# A helical minibinder against a Spongiactinospora anti-sigma factor antagonist

The binder covers a mostly helical surface of an anti-sigma factor antagonist from Spongiactinospora, where hydrophobic side chains lie beside polar and positively charged ones. All structures and outcomes here come from computational prediction, with no binding measured.

Target sequence (possibly a single domain): MDDDTLTIATATRHGVLVVRPAGRLVWNTAGIWHSWLETLPQDRLDGPVLIDLAELAFLDATGVSCLINAHRHLRRPGAAVAFARPGARVTRWLQVTGLLALLPVFDTTEAALRSLLRPMVTP

Starting binder, 71 residues: SEERRYRLAIARALAAQYAGRGDPTFEEVKRNVRNVFKDVKDEKEIERLARYVYKEAQKRLKKLRKERRNQ

Here is the predicted structure of the unmutated complex.
């Protein structure tokens, strides 16, 4: 299975780090995800993170673990993590695992960004 | 606890994965549980997670086979 690939694109929108995995997040591509997460400088983790799932074609149980670890690793007081735009297959995974009740998942990037940028907490 | 809920979510993902692939052995399940739950060092806990995944996978396979017969 030489066709299992994962690429990770990043951008910044309104102070939110937007992370877009593309392809397959599975047992034999999880190392790419872990390496990317380990190479993020702490300076880039001072704000909220949006993980955009729109180009994620497939996810196995290792991939589920990768998403959970990203949520745990990147989340900080005052700097939330959200997920957006899971396709039908990924949404099904999130439903059967119970993760929709545990992770903040949104249908659109706009809804996710609105949630991440909401000034509900005052210093 | 939040950690327990995350572990159960991952275990459910493993069980669902087997439902589309066939009938795994317990040893195959335990090996995969170790690979997915690398942060769990307690072998008794690995065994408990593996038993949970194995039973859940069997339940899902039986349900899927029943649904196919009724359609």
């Amino acid at each position: 299975m030489d066709d299992d690939t994962l690429t990770i694109a990043t951008a910044t929108r309104h102070g939110v780090l937007v992370v877009r995995p593309a392809g397959r997040l599975v047992w034999n591509t999880a190392g790419i995800w872990h390496s990317w997460l380990e190479t993020l400088p702490q300076d880039r983790l001072d704000g909220p993170v949006l993980i955009d799932l729109a180009e994620l074609a497939f996810l196995d149980a290792t991939g589920v673990s990768c998403l959970i670890n990203a949520h745990r690793h990147l989340r900080r007081p005052g700097a939330a993590v959200a997920f957006a735009r899971p396709g039908a297959r990924v949404t099904r995974w999130l439903q059967v695992t119970g993760l929709l009740a545990l992770l903040p998942v949104f249908d659109t990037t706009e809804a996710a960004l609105r949630s991440l940028l909401r000034p509900m907490v005052t210093p | 606890s939040e950690e327990r809920r995350y572990r159960l979510a991952i275990a459910r993902a493993l069980a669902a994965q087997y439902a589309g692939r066939g009938d795994p052995t317990f040893e195959e399940v335990k090996r995969n549980v170790r690979n997915v739950f690398k942060d769990v060092k307690d072998e008794k806990e690995i065994e408990r997670l593996a038993r949970y995944v194995y039973k859940e996978a069997q339940k899902r396979l039986k349900k899927l086979r029943k649904e196919r017969r009724n359609q």

Initially the binder docks through helix 1. Its Glu2 and Glu3 pair with target Arg75 and Arg72, and its Tyr6 lies against Ile68, Arg72 and Leu102 while hydrogen bonding to His71. Further along, binder Ala9 and Ala13 face a largely nonpolar patch that includes target Ala61, Val64, Trp93, Thr97 and Leu99.

Each variant is made from and compared with the reference, the best design so far.

## Y6F, I10Q and Q17K

With these helix 1 substitutions, predicted affinity falls, and the complex cannot be modelled reliably. Phe6 lacks the hydroxyl that can bond to target His71, Gln10 brings a polar group to a position facing Ser65 and Ile68, and Lys17 replaces an amide bonded to the Ala61 backbone. Any of them could be responsible.

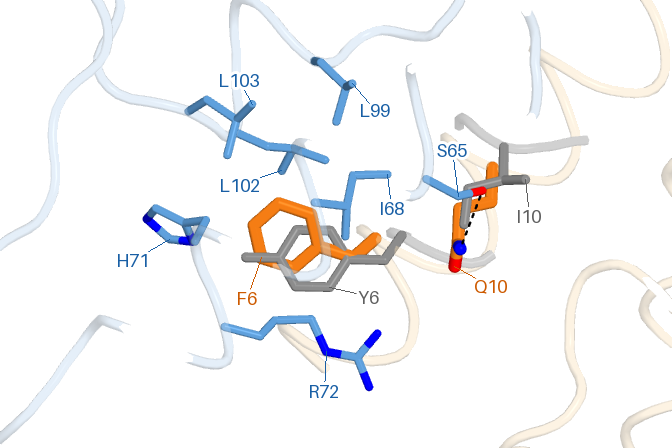
Y6F and I10Q near target Ser65, Ile68 and His71, with old side chains gray, new ones orange and target residues blue. The close-ups each come from a single predicted structure, whose polar contacts are dashed; the text goes by what most predictions agree on, which may be fewer bonds.

## E2Y and Y6N

Predicted affinity decreases sharply for this pair. No dependable pose emerges, but Tyr2 cannot keep the salt bridge to target Arg75, and Asn6 is probably too small to cover Ile68 and Leu102.

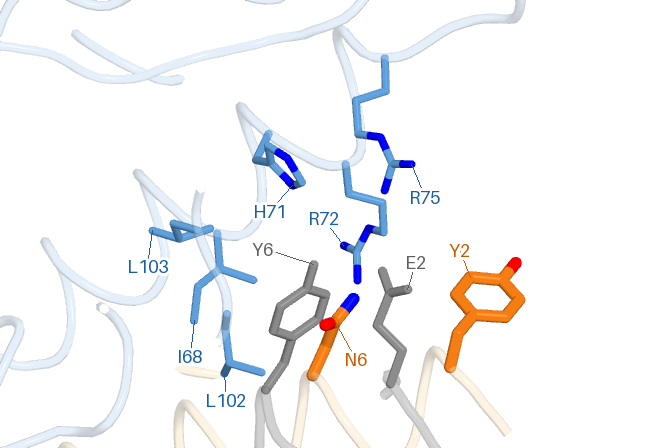
Y6N and E2Y beside target Ile68, His71, Arg75 and Leu102.

## Y6I and K41E

This variant is predicted to bind much worse, and its placement is uncertain. Binder Lys41 sits in a loop without lasting target contact, so suspicion falls on Ile6, which lacks both the ring and the hydroxyl of tyrosine.

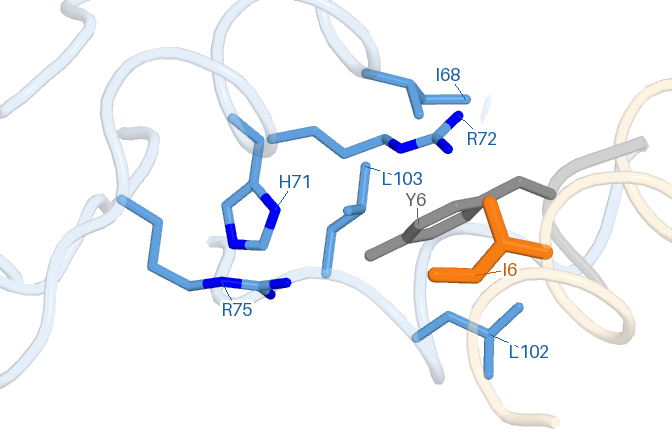
Y6I with target Ile68, His71, Arg72 and Leu102.

## R5E and A9L

The combination is computed to be strongly unfavorable, with no reliable docking. In the reference, binder Arg5 rests on target Leu102 and Ala9 on Thr97 and Leu99. Leucine may overfill the alanine's space, or the shorter, acidic Glu5 may cover Leu102 poorly.

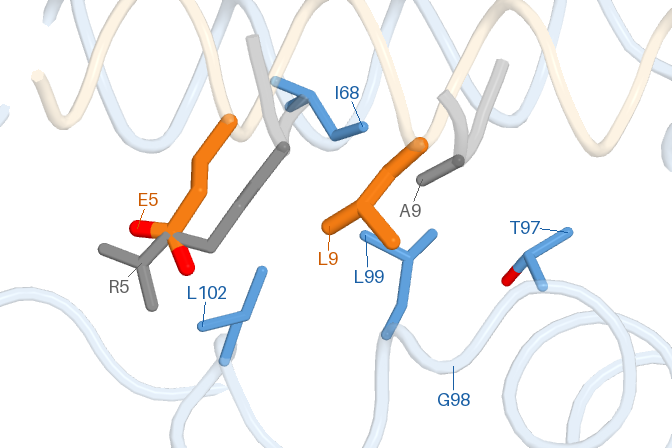
A9L and R5E near target Thr97, Leu99 and Leu102.

## R60E, K62E and L64Y

These substitutions leave predicted affinity about the same and are not kept. All lie in binder helix 3, where Arg60 only grazes target Val96, and none of the new side chains settles on the target.

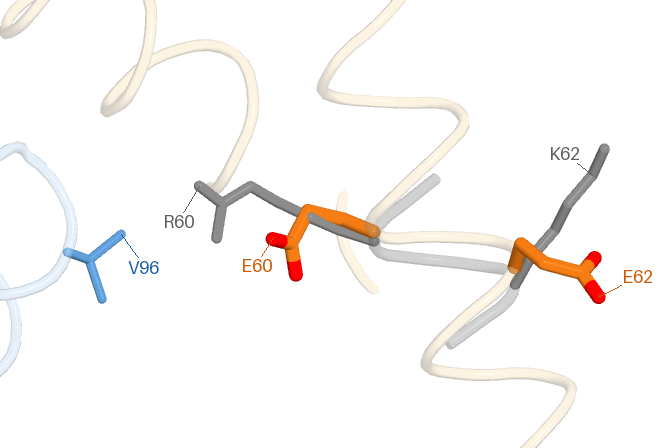
R60E and K62E with target Val96.

## Q17R

Predicted affinity falls with Q17R alone, and the pose becomes uncertain. Binder Gln17 touches target Asp60 and Ala61 and hydrogen bonds to the Ala61 backbone. Although Asp60 offers an opposite charge, the longer arginine may fit less well than the amide.

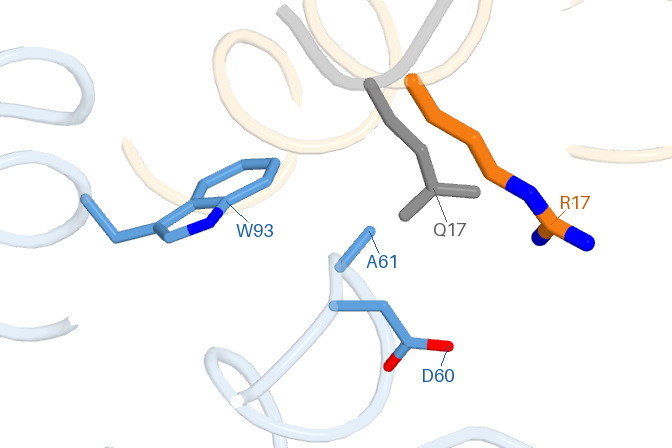
Q17R beside target Asp60, Ala61 and Trp93.

## E2D and A13D

This variant scores far below the reference and yields no trustworthy pose. Binder Ala13 nestles among target Ala61, Val64 and Trp93, where burying a carboxylate is likely to be costly. The shorter Asp2 may also struggle to reach Arg75.

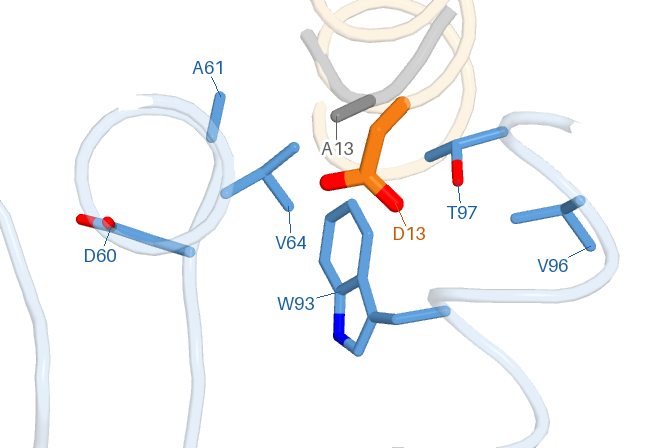
A13D, laid onto the reference pose, among target Ala61, Val64 and Trp93.

## A16E

Predicted affinity rises with A16E, which becomes the reference. Binder Ala16, in helix 1, touches target Trp93, while Glu16 also reaches Val96. The benefit probably comes from extra packing by the longer side chain, since no salt bridge to the target appears.

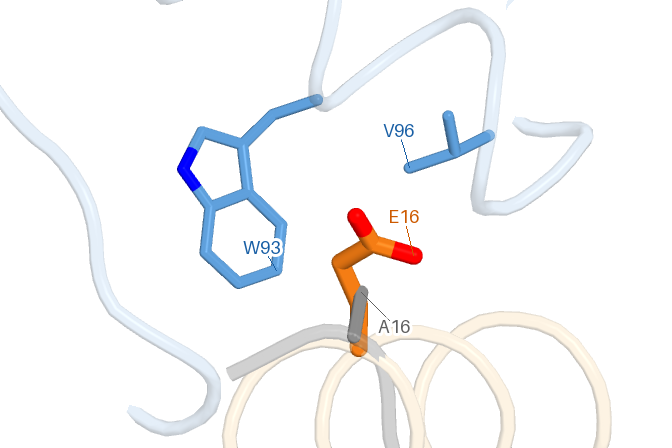
A16E next to target Trp93 and Val96.

## R12L

The R12L variant is predicted to bind worse. Binder Leu12 still rests on target Thr97 but cannot make the arginine's hydrogen bond to that residue's backbone. A wholly nonpolar side chain may suit this spot less than one with a polar tip.

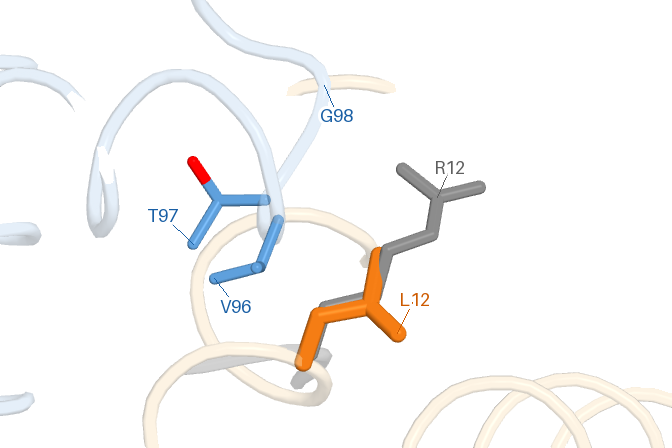
R12L near target Val96, Thr97 and Gly98.

## Y6I, Q17Y and V40I

Together these cause a large decrease in predicted affinity, and the binder's position is unresolved. The variant replaces both Tyr6 and Gln17, which hydrogen bond to target His71 and Ala61 respectively. Binder Val40, in a loop, has no persistent contact to lose.

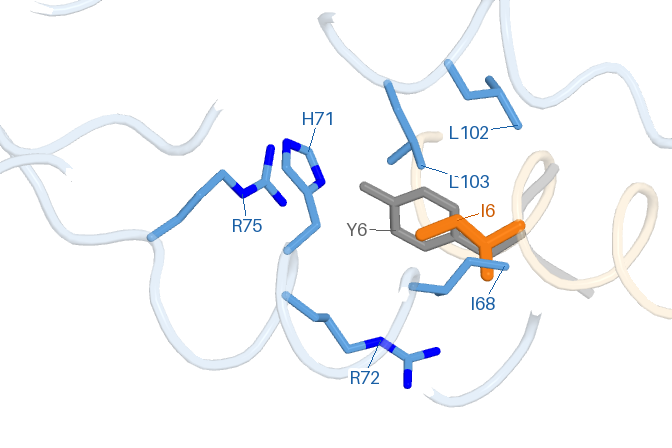
Y6I, overlaid on the reference pose, with target Ile68, His71 and Leu102.

## R7L and G20E

Predicted affinity increases greatly, and both substitutions are carried forward. Neither position 7 in helix 1 nor position 20 in a loop holds a steady target contact, before or after.

The contacts change elsewhere. In binder helix 2, Asn32 gains hydrogen bonds to target Ser65 and the Thr62 backbone, and Asn35 meets His34. Meanwhile binder Glu3 loses its salt bridge to Arg72, and Ile10 leaves Ser65 and Ile68. The substitutions may alter how the binder's helices sit together, but their separate roles are unknown.

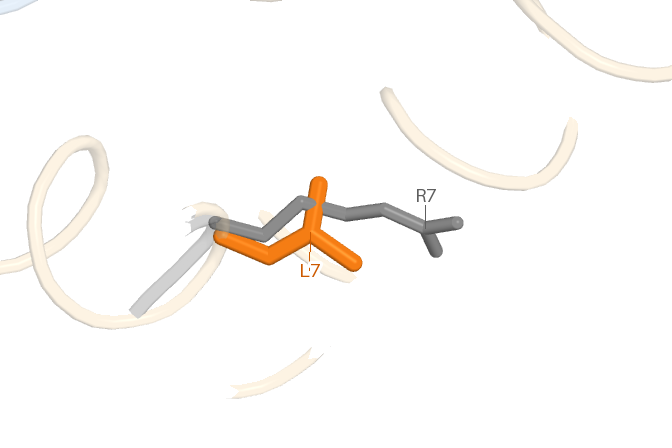
R7L, with no target residue close enough to draw.

## R12I, Q17Y and N32I

This variant scores below the reference. Binder Ile12 touches target Val96 and Thr97, Tyr17 rests on Asp60 instead of Ala61, and Ile32 only brushes Thr62 and Ser65. Each position gives up hydrogen bonding, and the new packing apparently does not compensate.

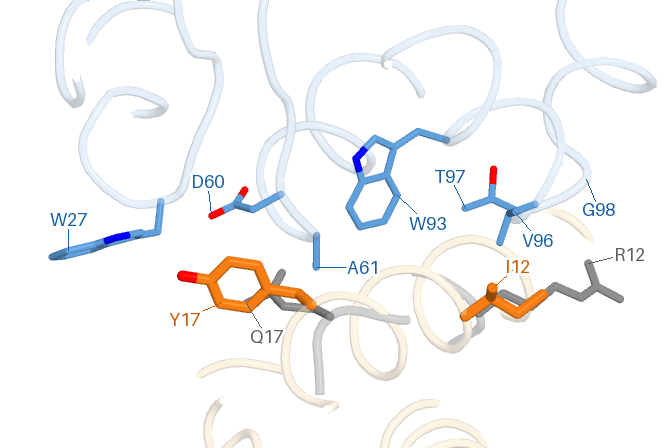
Q17Y and R12I near target Asp60, Ala61, Val96 and Thr97.

## Q17F and K38G

The pair is computed to be unfavorable. Binder Phe17 lies on target Asp60 without the hydrogen bond to Ala61, and Gly38 gives up the lysine's loop contact with His34. Binder Ala13 also loses touch with Trp93, and helix 2 contacts rearrange.

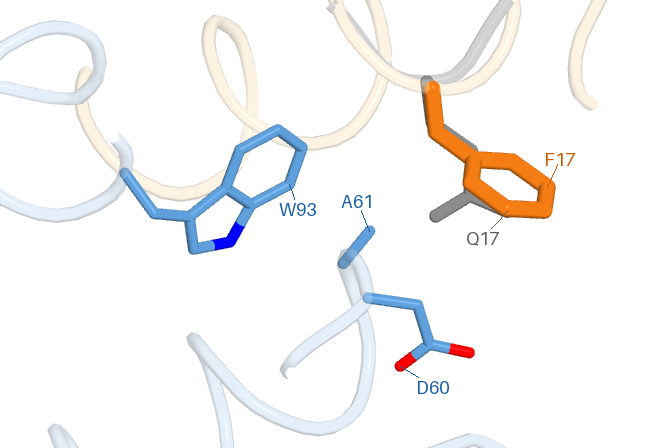
Q17F beside target Asp60, Ala61 and Trp93.

## V36L

Predicted affinity decreases with this helix 2 substitution. Binder Val36 sits against target Ser65 and Ile68, whereas Leu36 keeps Ile68 but loses Ser65, as does the hydrogen bond from binder Asn32. Leucine may nudge the helix out of place, at a cost not offset by a new backbone bond to Arg72 or renewed packing by binder Ile10.

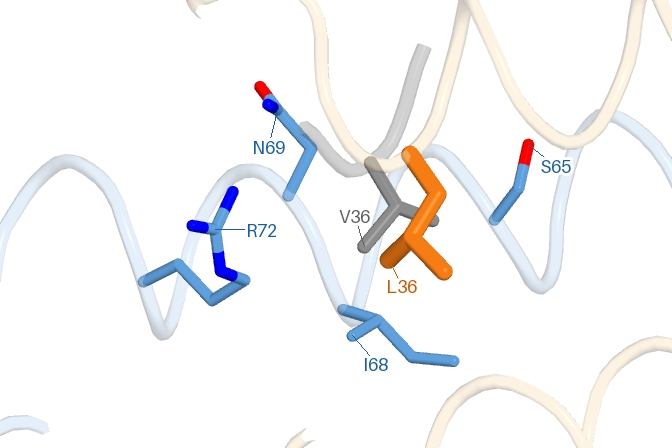
V36L among target Ser65, Ile68, Asn69 and Arg72.

## R12Q, N32H and E47D

This variant is predicted to bind better and becomes the reference. Binder His32 keeps the hydrogen bond to target Ser65 and trades the one to Thr62 for packing on Ala61 and Thr62. Gln12 stays on Thr97 without bonding to its backbone, so that bond is evidently not essential. Asp47, in helix 3, stays clear of the target.

Binder Glu3 regains its salt bridge to Arg72, and the Val36 backbone switches from Asn69 to Arg72 and His73. No single substitution can be credited.

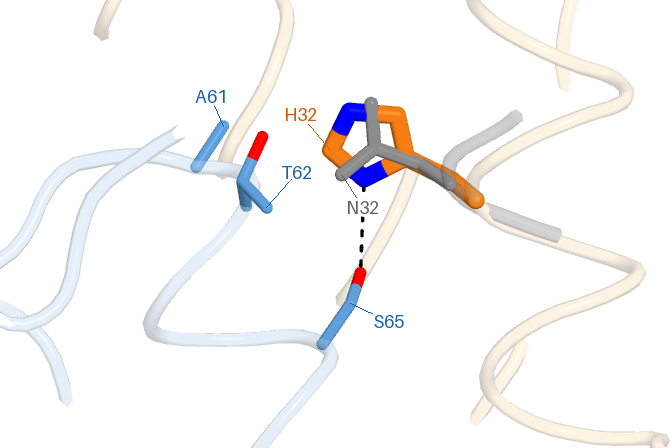
N32H with target Ala61, Thr62 and Ser65.

## A13F

Predicted affinity falls steeply with A13F. Binder Phe13 retains the alanine's neighbors and adds target Leu59, Asp60 and Thr97, yet binder Glu3 loses its salt bridge and Gln17 its packing on Ala61. The ring probably crowds a site suited to a small residue and shifts helix 1.

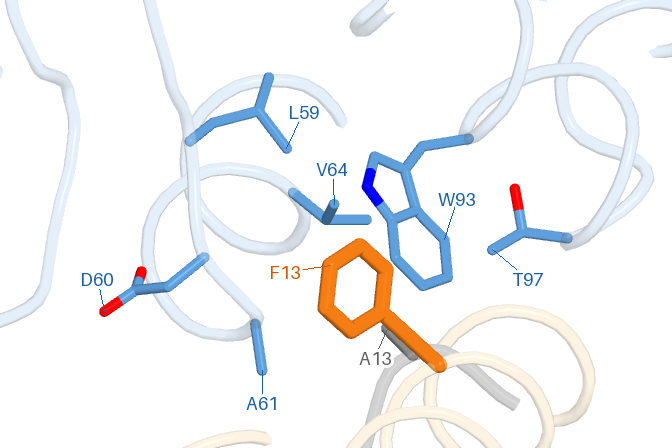
A13F among target Leu59, Asp60, Ala61, Val64, Trp93 and Thr97.

## H32I

Predicted affinity is essentially unchanged, so histidine stays. Binder Ile32 touches target Thr62 but loses Ala61 and the hydrogen bond to Ser65. Elsewhere, binder Lys38 gains a salt bridge to target Glu38 while binder Glu3 loses its own, so gains and losses may cancel.

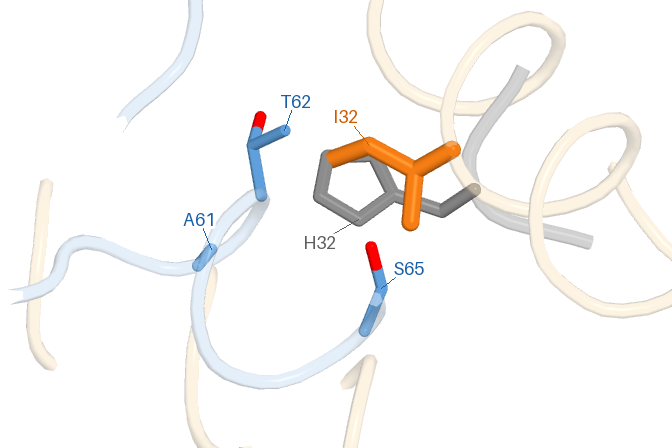
H32I near target Ala61, Thr62 and Ser65.

## The resulting design

The best design carries R7L, R12Q, A16E, G20E, N32H and E47D. It is predicted to bind much better than the start, through a confidently modelled interface.

Final binder: SEERRYLLAIAQALAEQYAERGDPTFEEVKRHVRNVFKDVKDEKEIDRLARYVYKEAQKRLKKLRKERRNQ

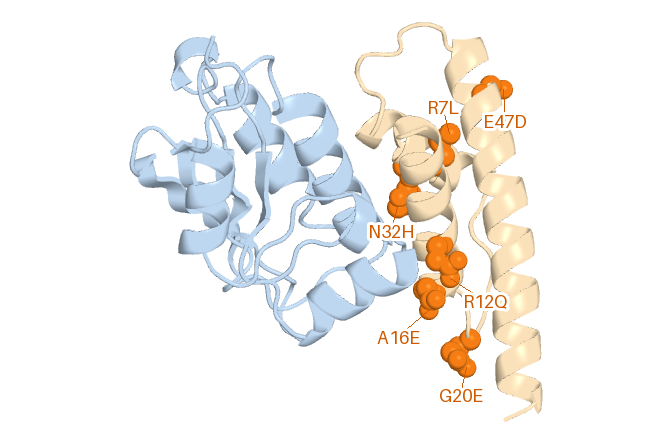
The final complex, with the target pale blue, the binder pale orange and side chains that differ from the start as orange spheres.

## What the predictions favor on this target

Binder helix 1 carries much of the interface. The predictions favor a small nonpolar residue at position 13, against target Ala61, Val64 and Trp93, and glutamine at 17, bonded to the Ala61 backbone. Glutamate improves on alanine at 16, reaching Val96, and position 12 seems to prefer a polar side chain over Thr97. Tyr6 and Ala9 look worth keeping, although neither is changed alone. Acidic residues at 2 and 3 complement target Arg75 and Arg72.

Helix 2 and the following loop add contacts around target His34, Ser65, Arg72 and His73. Valine is preferred to leucine at binder position 36, while 32 accepts histidine or isoleucine. Positions without target contact also deserve attention, as Leu7 and Glu20 together bring a large predicted gain.

The predictions argue against bulk at binder position 13, and probably against charge there or bulk at 9. They also disfavor variants with basic or aromatic residues at 17, branched hydrophobic residues at 12, or a replacement for Tyr6.